A minibinder against the transcription elongation factor Spt5

The starting design is a 70-residue minibinder, modelled with one of its strands paired along a strand of Spt5 from Thermoprotei and its helix resting on a neighbouring patch. Every structure described here, and every gain, loss or lack of change in affinity, is a computed estimate rather than a measurement.

Target: MESSSESGGTGTKRVRALPKYVILRTTAGQEVNVALMLEASSQALKSKGIYSIIVPPEIKGYIIIETEGLHIVHRVARDIKHVKGKAMGSLRPDEVERLIKVKPPIEELRPGDIVEIISGPFKGLKASVISVDTQKNLVTLNILEASFKMEATIPADNVRLYKRR

Starting design: MIVRFQDLDDELLAEEEIEDEDPSILEAIRRFRAALDLPETFVLFPAERDEDGNIHYRVPGPNGRLRRRR

Co-folded model of the target and the binder:
């Protein structure tokens, strides 16, 4: 028998696992309020294991919670208004990245941006933005893959941002 | 592009230049948390794009209260 036995509580010591990303459904338009209430509830309950609470920029009705486990989120969220059900998932980091990125809308395209044409006779080609007409939803492009200088004005819905420059 | 983290009084807390292809926002958040020794739990508000095309993330002040931003 050793001179002093370590009696470490329950005999099982948890090592902090890598954080997981879960989603929590909310009433659309209440994402920030729910996030703030979760932060406050976590503090009031003295909970451990809730880290960043991220409100996605372009997705309504959901928030993303970095946490050690779903059970922690469920406990913290139990009495919070505007929560629509239980937290779900264990998102991979690449899935989270897609949800939290800010995508440039048409009104944020700027001269010099590189776009890919996704519809019409120029489909598949890369082009640089010359100008944007947000009133008519048109974009004027310099087609980069033509053997001569080619300017085209096409609907903005027919392009997607390829590279910000 | 530049990703900036600000408080609700528009004070710059941290910024990072991120390559213009497929940047890792999660790594930026992780470095932001470490650099400022933030509390374990914090809210990151929806990102905004400024007039120059840079991305701004905001965190609430103490107790989660919002301060105005214009």
């Amino acid at each position: 028998m050793e001179s002093s036995s370590e009696s470490g509580g329950t005999g099982t010591k948890r090592v902090r696992a890598l954080p997981k990303y879960v989603i929590l459904r909310t009433t659309a338009g209440q994402e920030v309020n729910v996030a703030l209430m979760l932060e406050a509830s976590s503090q009031a309950l003295k909970s451990k294991g809730i880290y960043s609470i991220i409100v996605p920029p372009e997705i309504k009705g959901y928030i993303i919670i970095e946490t050690e486990g779903l059970h922690i989120v469920h406990r913290v969220a139990r009495d919070i208004k505007h929560v629509k059900g239980k937290a779900m998932g264990s998102l991979r980091p690449d899935e989270v990245e897609r949800l939290i990125k800010v995508k440039p809308p048409i009104e944020e395209l700027r001269p010099g941006d590189i776009v890919e044409i996704i519809s019409g006779p120029f489909k598949g080609l890369k082009a640089s933005v010359i100008s944007v007409d947000t009133q008519k939803n048109l974009v004027t492009l310099n087609i980069l893959e033509a053997s001569f200088k080619m300017e085209a004005t096409i609907p903005a819905d027919n392009v997607r941002l390829y590279k910000r420059r | 592009m530049i990703v900036r983290f600000q408080d609700l009084d528009d004070e710059l807390l941290a910024e990072e230049e991120i390559e213009d292809e497929d940047p890792s926002i999660l790594e930026a958040i992780r470095r932001f948390r470490a650099a400022l020794d933030l509390p374990e739990t914090f809210v990151l508000f929806p990102a905004e794009r400024d007039e120059d095309g840079n991305i701004h993330y905001r965190v609430p002040g103490p107790n989660g209260r919002l301060r105005r931003r214009r």

The binder's F42 and L44 make backbone hydrogen bonds to the target's Y51, I53 and V55. Around this pairing, binder residues V43, F45 and P46 cover a surface that includes the target's V32, A35 and L36. The binder's L26 meets a second patch, near the target's I100, and its R49 reaches the loop around the target's V102. Each variant carries replacements in the binder and is compared with the parent, the best design up to that point.

What does L26E do in the binder's helix? The variant is predicted to bind more weakly. Leucine nestles among the target's Y21, P93, V96, E97 and I100, whereas glutamate only grazes Y21 and P93. A charged group is probably a poor fit for this largely nonpolar patch, especially beside the target's acidic E97.

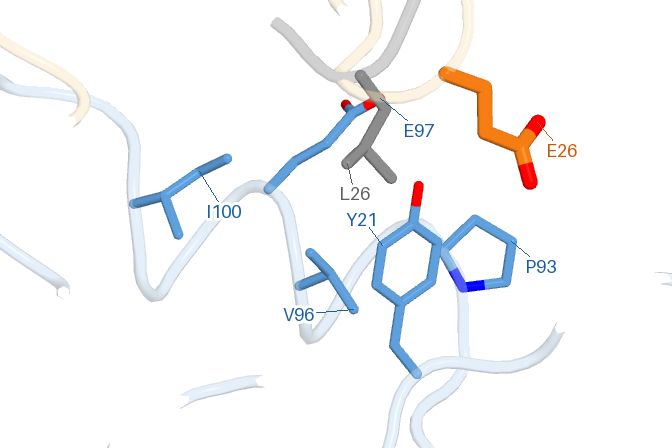
L26E near the target's Y21, P93, V96, E97 and I100, with the old side chain gray, the new one orange and target residues blue. Only one of the repeated predictions is pictured each time, with dashes for its possible hydrogen bonds; a bond that most other predictions lack is treated as absent in the text.

How does T41I/P46W, at either end of the paired strand, fare? Predicted affinity decreases sharply. In the parent, T41 hydrogen-bonds to the backbone of the target's I50, and P46 sits against the target's V32 and V55. Isoleucine has no hydroxyl and tryptophan is far bulkier than proline, so either could be disruptive. The variant cannot be placed reliably on the target, which leaves its contacts unknown.

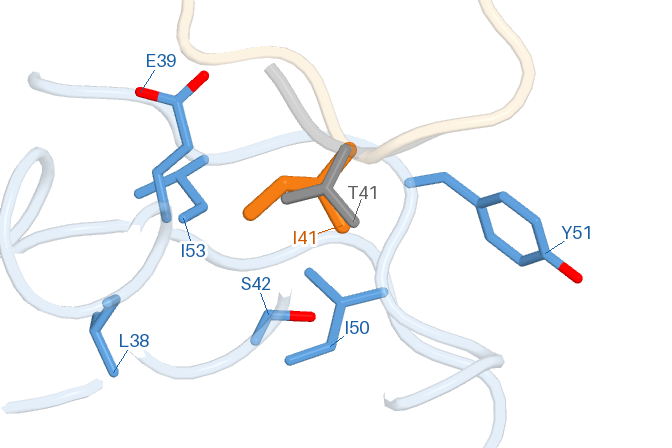
T41I with the target's E39, S42, I50, Y51 and I53.

What follows from E27R/R49M? This variant is predicted to bind much more tightly, and it becomes the parent. Binder position 27 only brushes the target's E97 before and after, although arginine is a better match for that residue's charge. At position 49, arginine's hydrogen bond to the target's V102 backbone and salt bridge to E108 give way to methionine lying against V102. Nonpolar contact may suit this loop, but the gain belongs to the pair, and both replacements are carried forward.

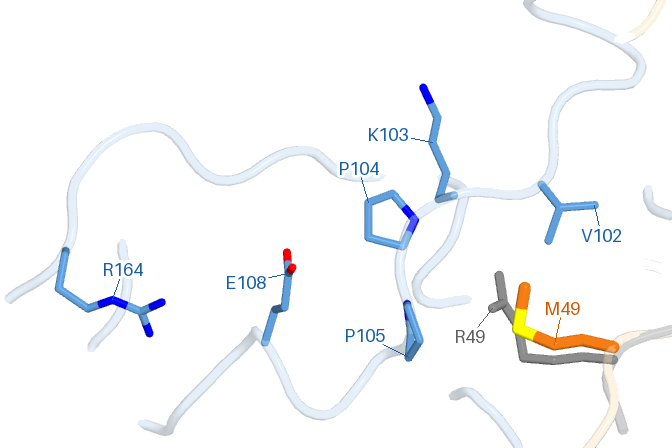
R49M beside the target's V102, K103, P104, P105 and E108.

Where does L44I/P62R lead? It brings a large decrease in predicted affinity. I44 keeps leucine's backbone bonds to the target's I53 and V55 and its contact with I54. Binder position 62 goes from skimming the target's E39 and Q43 to making no lasting contact. The binder's P46 trades the target's V32 for P57, hinting at a shifted fit, but this variant cannot show which replacement is responsible.

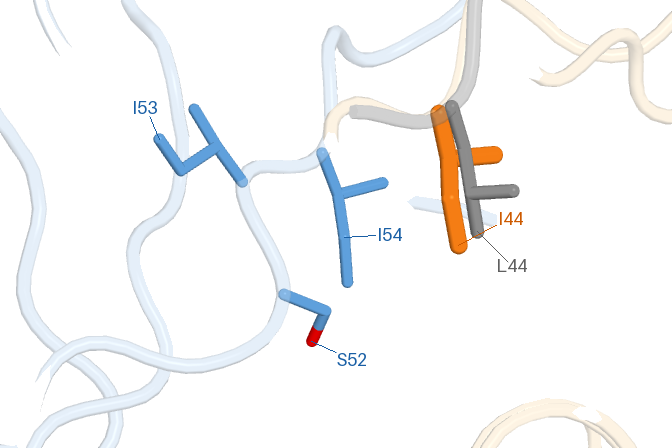
L44I next to the target's S52, I53 and I54.

What about F42V, within the paired strand? Predicted affinity is essentially unchanged, and the parent stays. Valine loses phenylalanine's contact with the target's S52 but preserves the backbone bonds to Y51 and I53. This position seems to contribute mainly through its backbone, and valine is well suited to a strand.

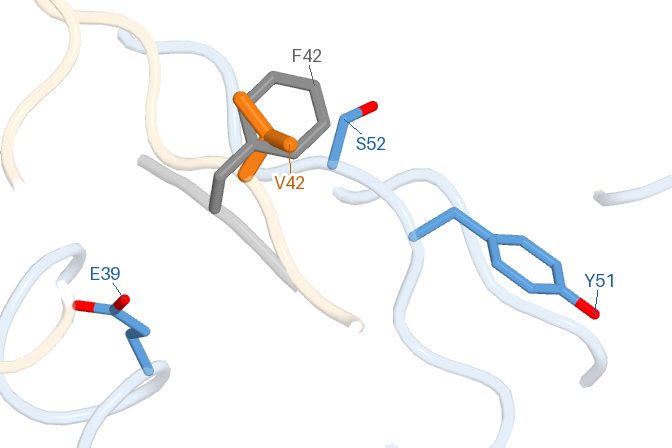
F42V with the target's E39, Y51 and S52.

What happens with T41L? The design is predicted to bind more weakly. Leucine still touches the target's E39, I50 and I53 and also reaches S52, but the hydrogen bond to the I50 backbone disappears. The neighbouring binder residue V43 loses the target's L36 as well. A small polar side chain appears to be worth more here than extra nonpolar surface.

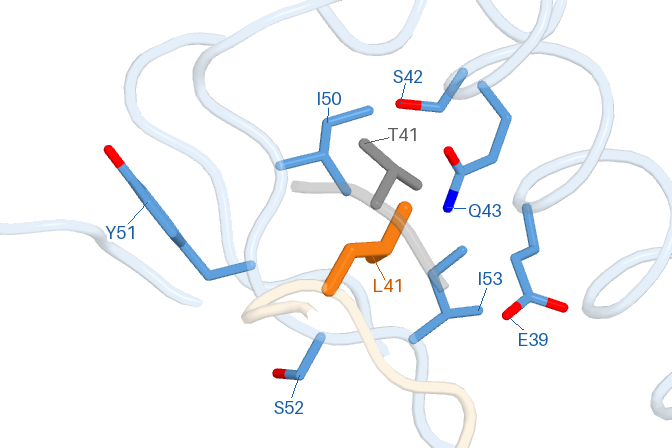
T41L among the target's E39, S42, I50, S52 and I53.

How does L44M/P62Y compare? Predicted affinity decreases steeply. Methionine retains the strand pairing and the contact with the target's I54, while tyrosine has no stable partner on the target. As with L44I/P62R, the binder's P46 moves from the target's V32 toward P57. Leucine's particular shape may help seat the strand, although position 62 has changed in both variants too.

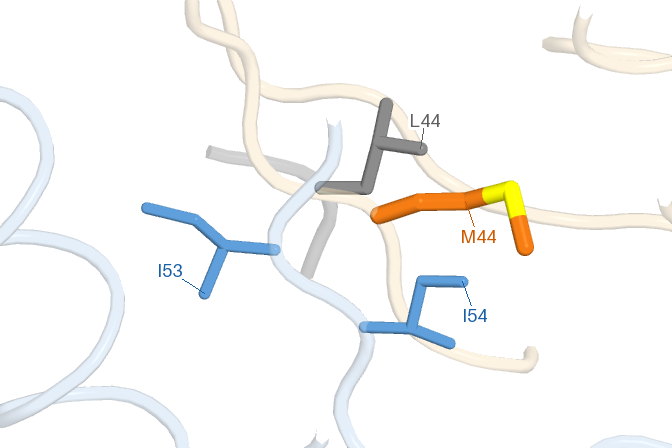
L44M beside the target's I53 and I54.

What is the effect of P46N? The variant is predicted to bind far more weakly. Proline's contacts with the target's V32 and V55 vanish, asparagine forms no lasting ones, and the binder's L44 loses the target's I54. Proline probably offers both a compact nonpolar surface and a restrained backbone where the strand ends. Asparagine provides neither.

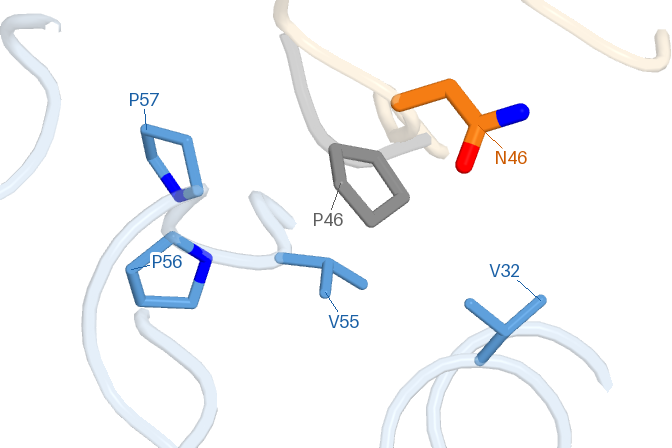
P46N near the target's V32, V55, P56 and P57.

And R33F/T41M? Predicted affinity decreases greatly. The binder's R33 rests against the target's Y51 in the parent, and phenylalanine fails to hold that contact. Methionine spreads across the target's E39, S42, Q43, I50 and Y51 but lacks threonine's bond to the I50 backbone. That echoes T41L, though either replacement could contribute to the loss.

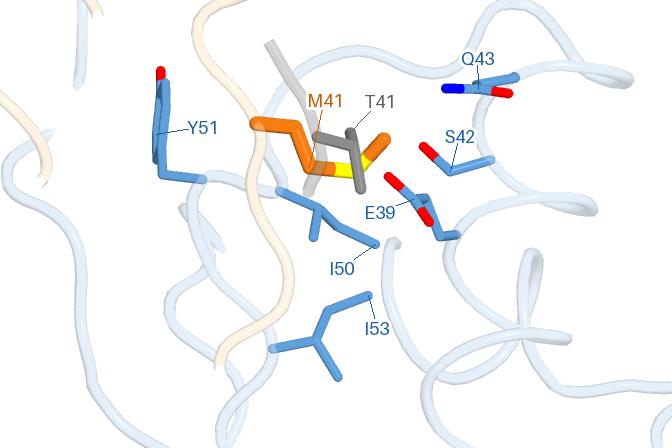
T41M with the target's E39, S42, Q43, I50, Y51 and I53.

What does P62M bring? Predicted affinity stays about level, so the replacement is not kept. Proline lies at the very edge of the target's E39 and Q43, and methionine makes no persistent contact. This outlying binder loop evidently does not depend on its proline.

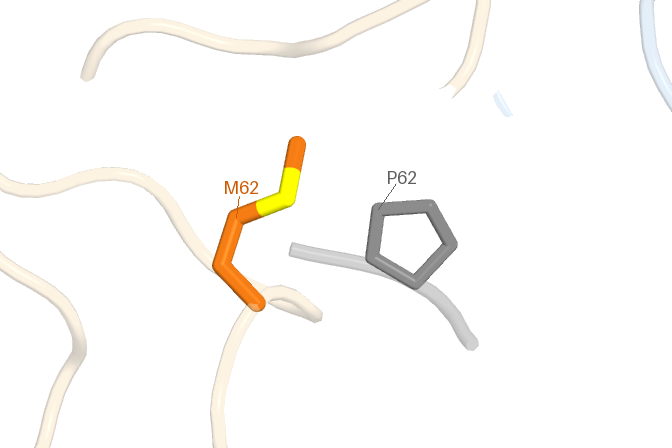
P62M, with the old binder laid onto the new pose and no target residue close enough to draw.

What comes of A47L/M49R? This design is predicted to bind much more weakly. Alanine lies just within reach of the target's V55, P57 and V102, yet the larger leucine settles against none of them. The restored arginine touches the target's V102, as methionine does, without recovering its original polar bonds. The binder's P46 also loses the target's V32. Crowding at 47, the loss of methionine at 49, or both could be the cause.

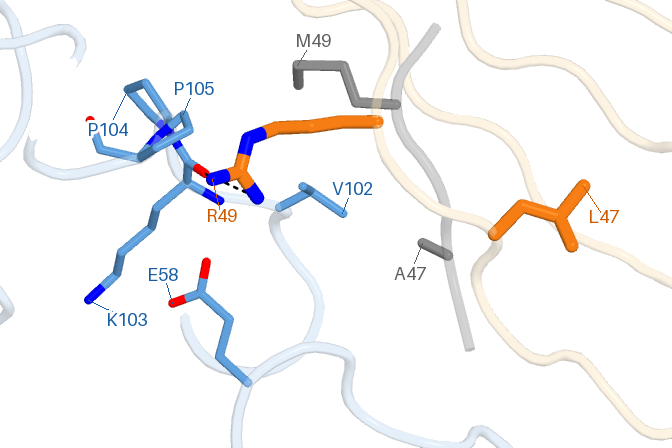
M49R and A47L near the target's E58, V102, K103, P104 and P105.

How does P62R do by itself? Predicted affinity increases, and this variant becomes the parent, carrying E27R/R49M/P62R. The contacts do not explain the gain, since arginine exchanges proline's faint touch on the target's E39 and Q43 for no lasting contact. Longer-range attraction to E39 is one possibility. The result also points to L44I as the likely source of the loss in L44I/P62R.

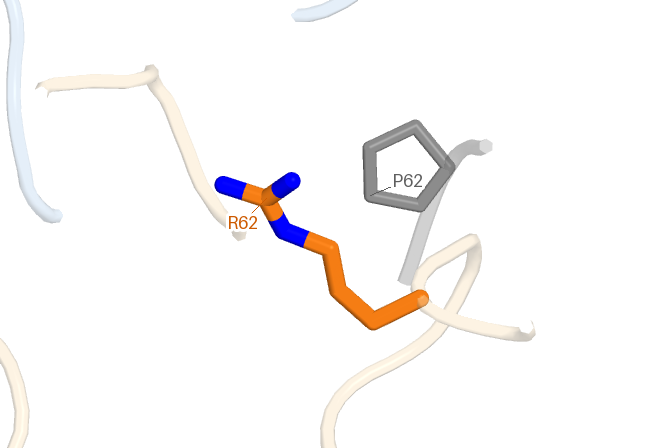
P62R, shown with the old binder overlaid on the new pose and no target residue near enough to appear.

What does T41P/L44I do to this parent? Predicted affinity decreases by a wide margin. Proline stays against the target's E39, I50 and I53 and adds S42, but the bond to the I50 backbone is gone. I44 again preserves the strand pairing, while the binder's I55 loses the target's V102. Both positions are already under suspicion, and their shares cannot be separated here.

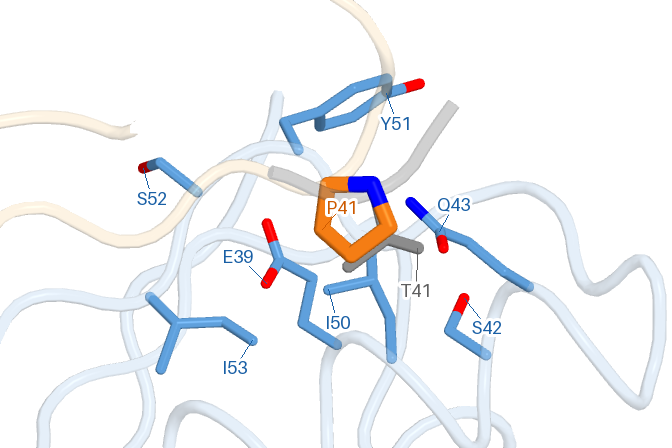
T41P with the target's E39, S42, I50 and I53.

What about E48D, which shortens a side chain by one carbon? The variant is predicted to bind far more weakly. Glutamate makes only glancing contact with the target's V102, and aspartate makes none that lasts, which seems too little to explain the result. However, the binder's R33, L44 and F45 lose the target's Y51, I54 and L36, respectively. Aspartate is less favourable in strands and may alter the binder's local shape.

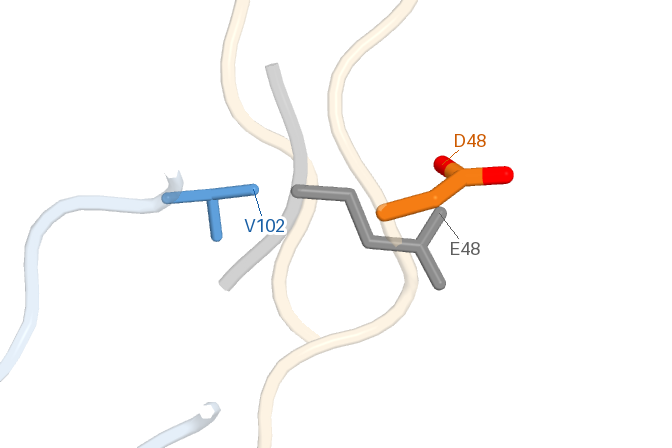
E48D near the target's V102.

How does P46D/E51Q turn out? There is a large decrease in predicted affinity. Aspartate gives up proline's contacts with the target's V32, V55 and P57, much as asparagine does. The binder's E51 lies at the fringe of the target's R110 and R164, and glutamine loses both that proximity and the complementary charge. P46N suggests that losing proline could be enough, leaving the effect of E51Q unknown.

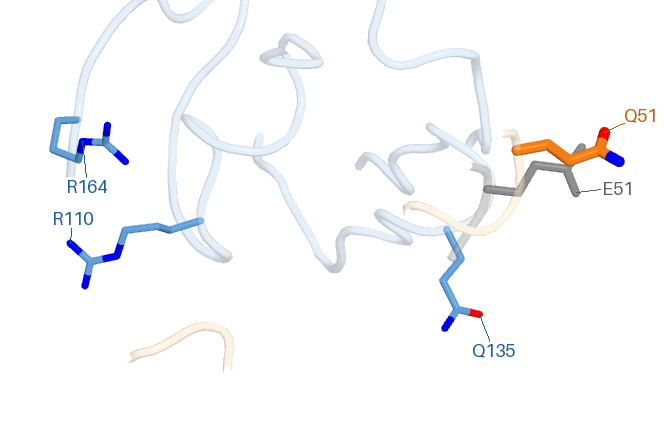
E51Q near the target's R110, Q135 and R164.

What does the charge reversal E40K do? Predicted affinity hardly moves, and the parent is retained. Glutamate and lysine both only skim the target's I50 and Y51, so charge here seems to matter little. A salt bridge appears between the binder's R30 and the target's E66, with no clear net benefit.

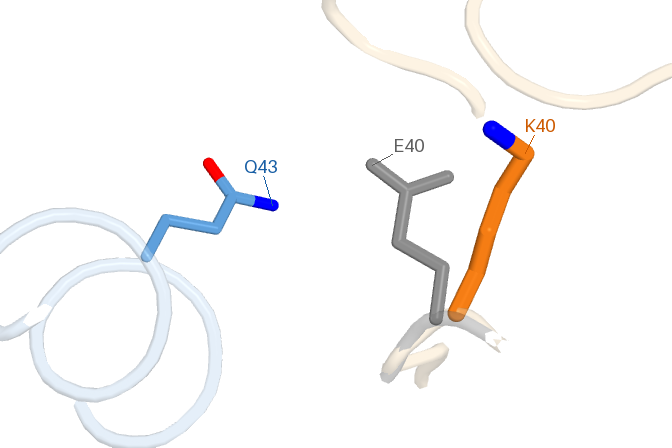
E40K with the target's Q43.

What results from R30K/A47L? The design is predicted to bind much more weakly. Lysine loses arginine's marginal contacts with the target's Y21 and E66. Leucine again fails to settle near the target's V55, P57 and V102, and the binder's F45 loses the target's L36. Both variants containing A47L fare badly, suggesting that space at 47 is limited, although the replacement is never tested alone.

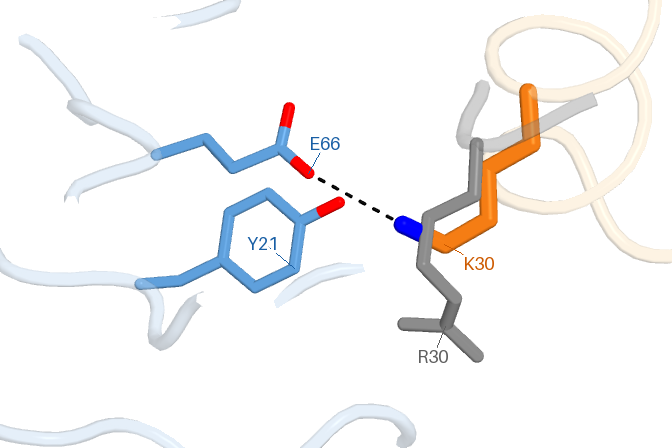
R30K beside the target's Y21 and E66.

The best design overall carries E27R/R49M/P62R. It has a confidently modelled interface and is predicted to bind much more tightly than the starting design.

Final design: MIVRFQDLDDELLAEEEIEDEDPSILRAIRRFRAALDLPETFVLFPAEMDEDGNIHYRVPGRNGRLRRRR

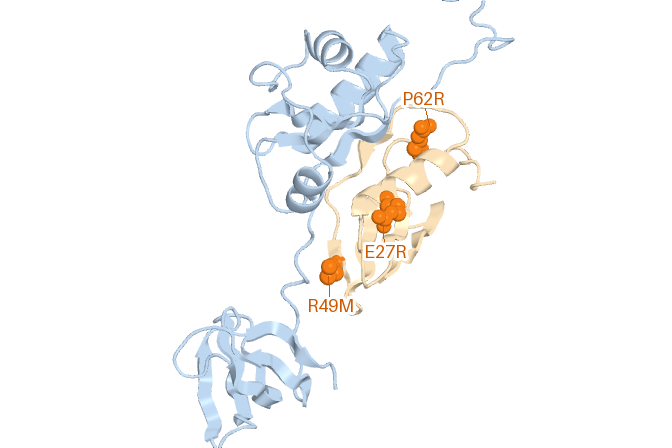
The whole final complex, with the target pale blue, the binder pale orange and side chains that differ from the start as orange spheres.

For this target, the predictions favor a binder strand paired with the backbone of Spt5's Y51, I53 and V55. Binder position 42 accepts phenylalanine or valine, while leucine appears best at 44. Threonine at 41 offers a hydrogen bond to the target's I50 backbone, and proline at 46 fits against the target's V32, V55 and P57. The binder's V43 and F45, never varied, cover the adjoining surface around the target's L36.

Beyond the strand, the predictions favor leucine at binder position 26 for the patch around the target's Y21, V96 and I100. They favor methionine at 49, against the target's V102, P104 and P105, in combination with arginine at 27, and they favor arginine at 62 for reasons the contacts leave open. Keeping the binder's R33, beside the target's Y51 and E66, and its small A47 is prudent on less direct evidence. The changes to avoid are an acidic residue at 26, a nonpolar substitute for threonine at 41, a polar substitute for proline at 46, and aspartate in place of glutamate at 48.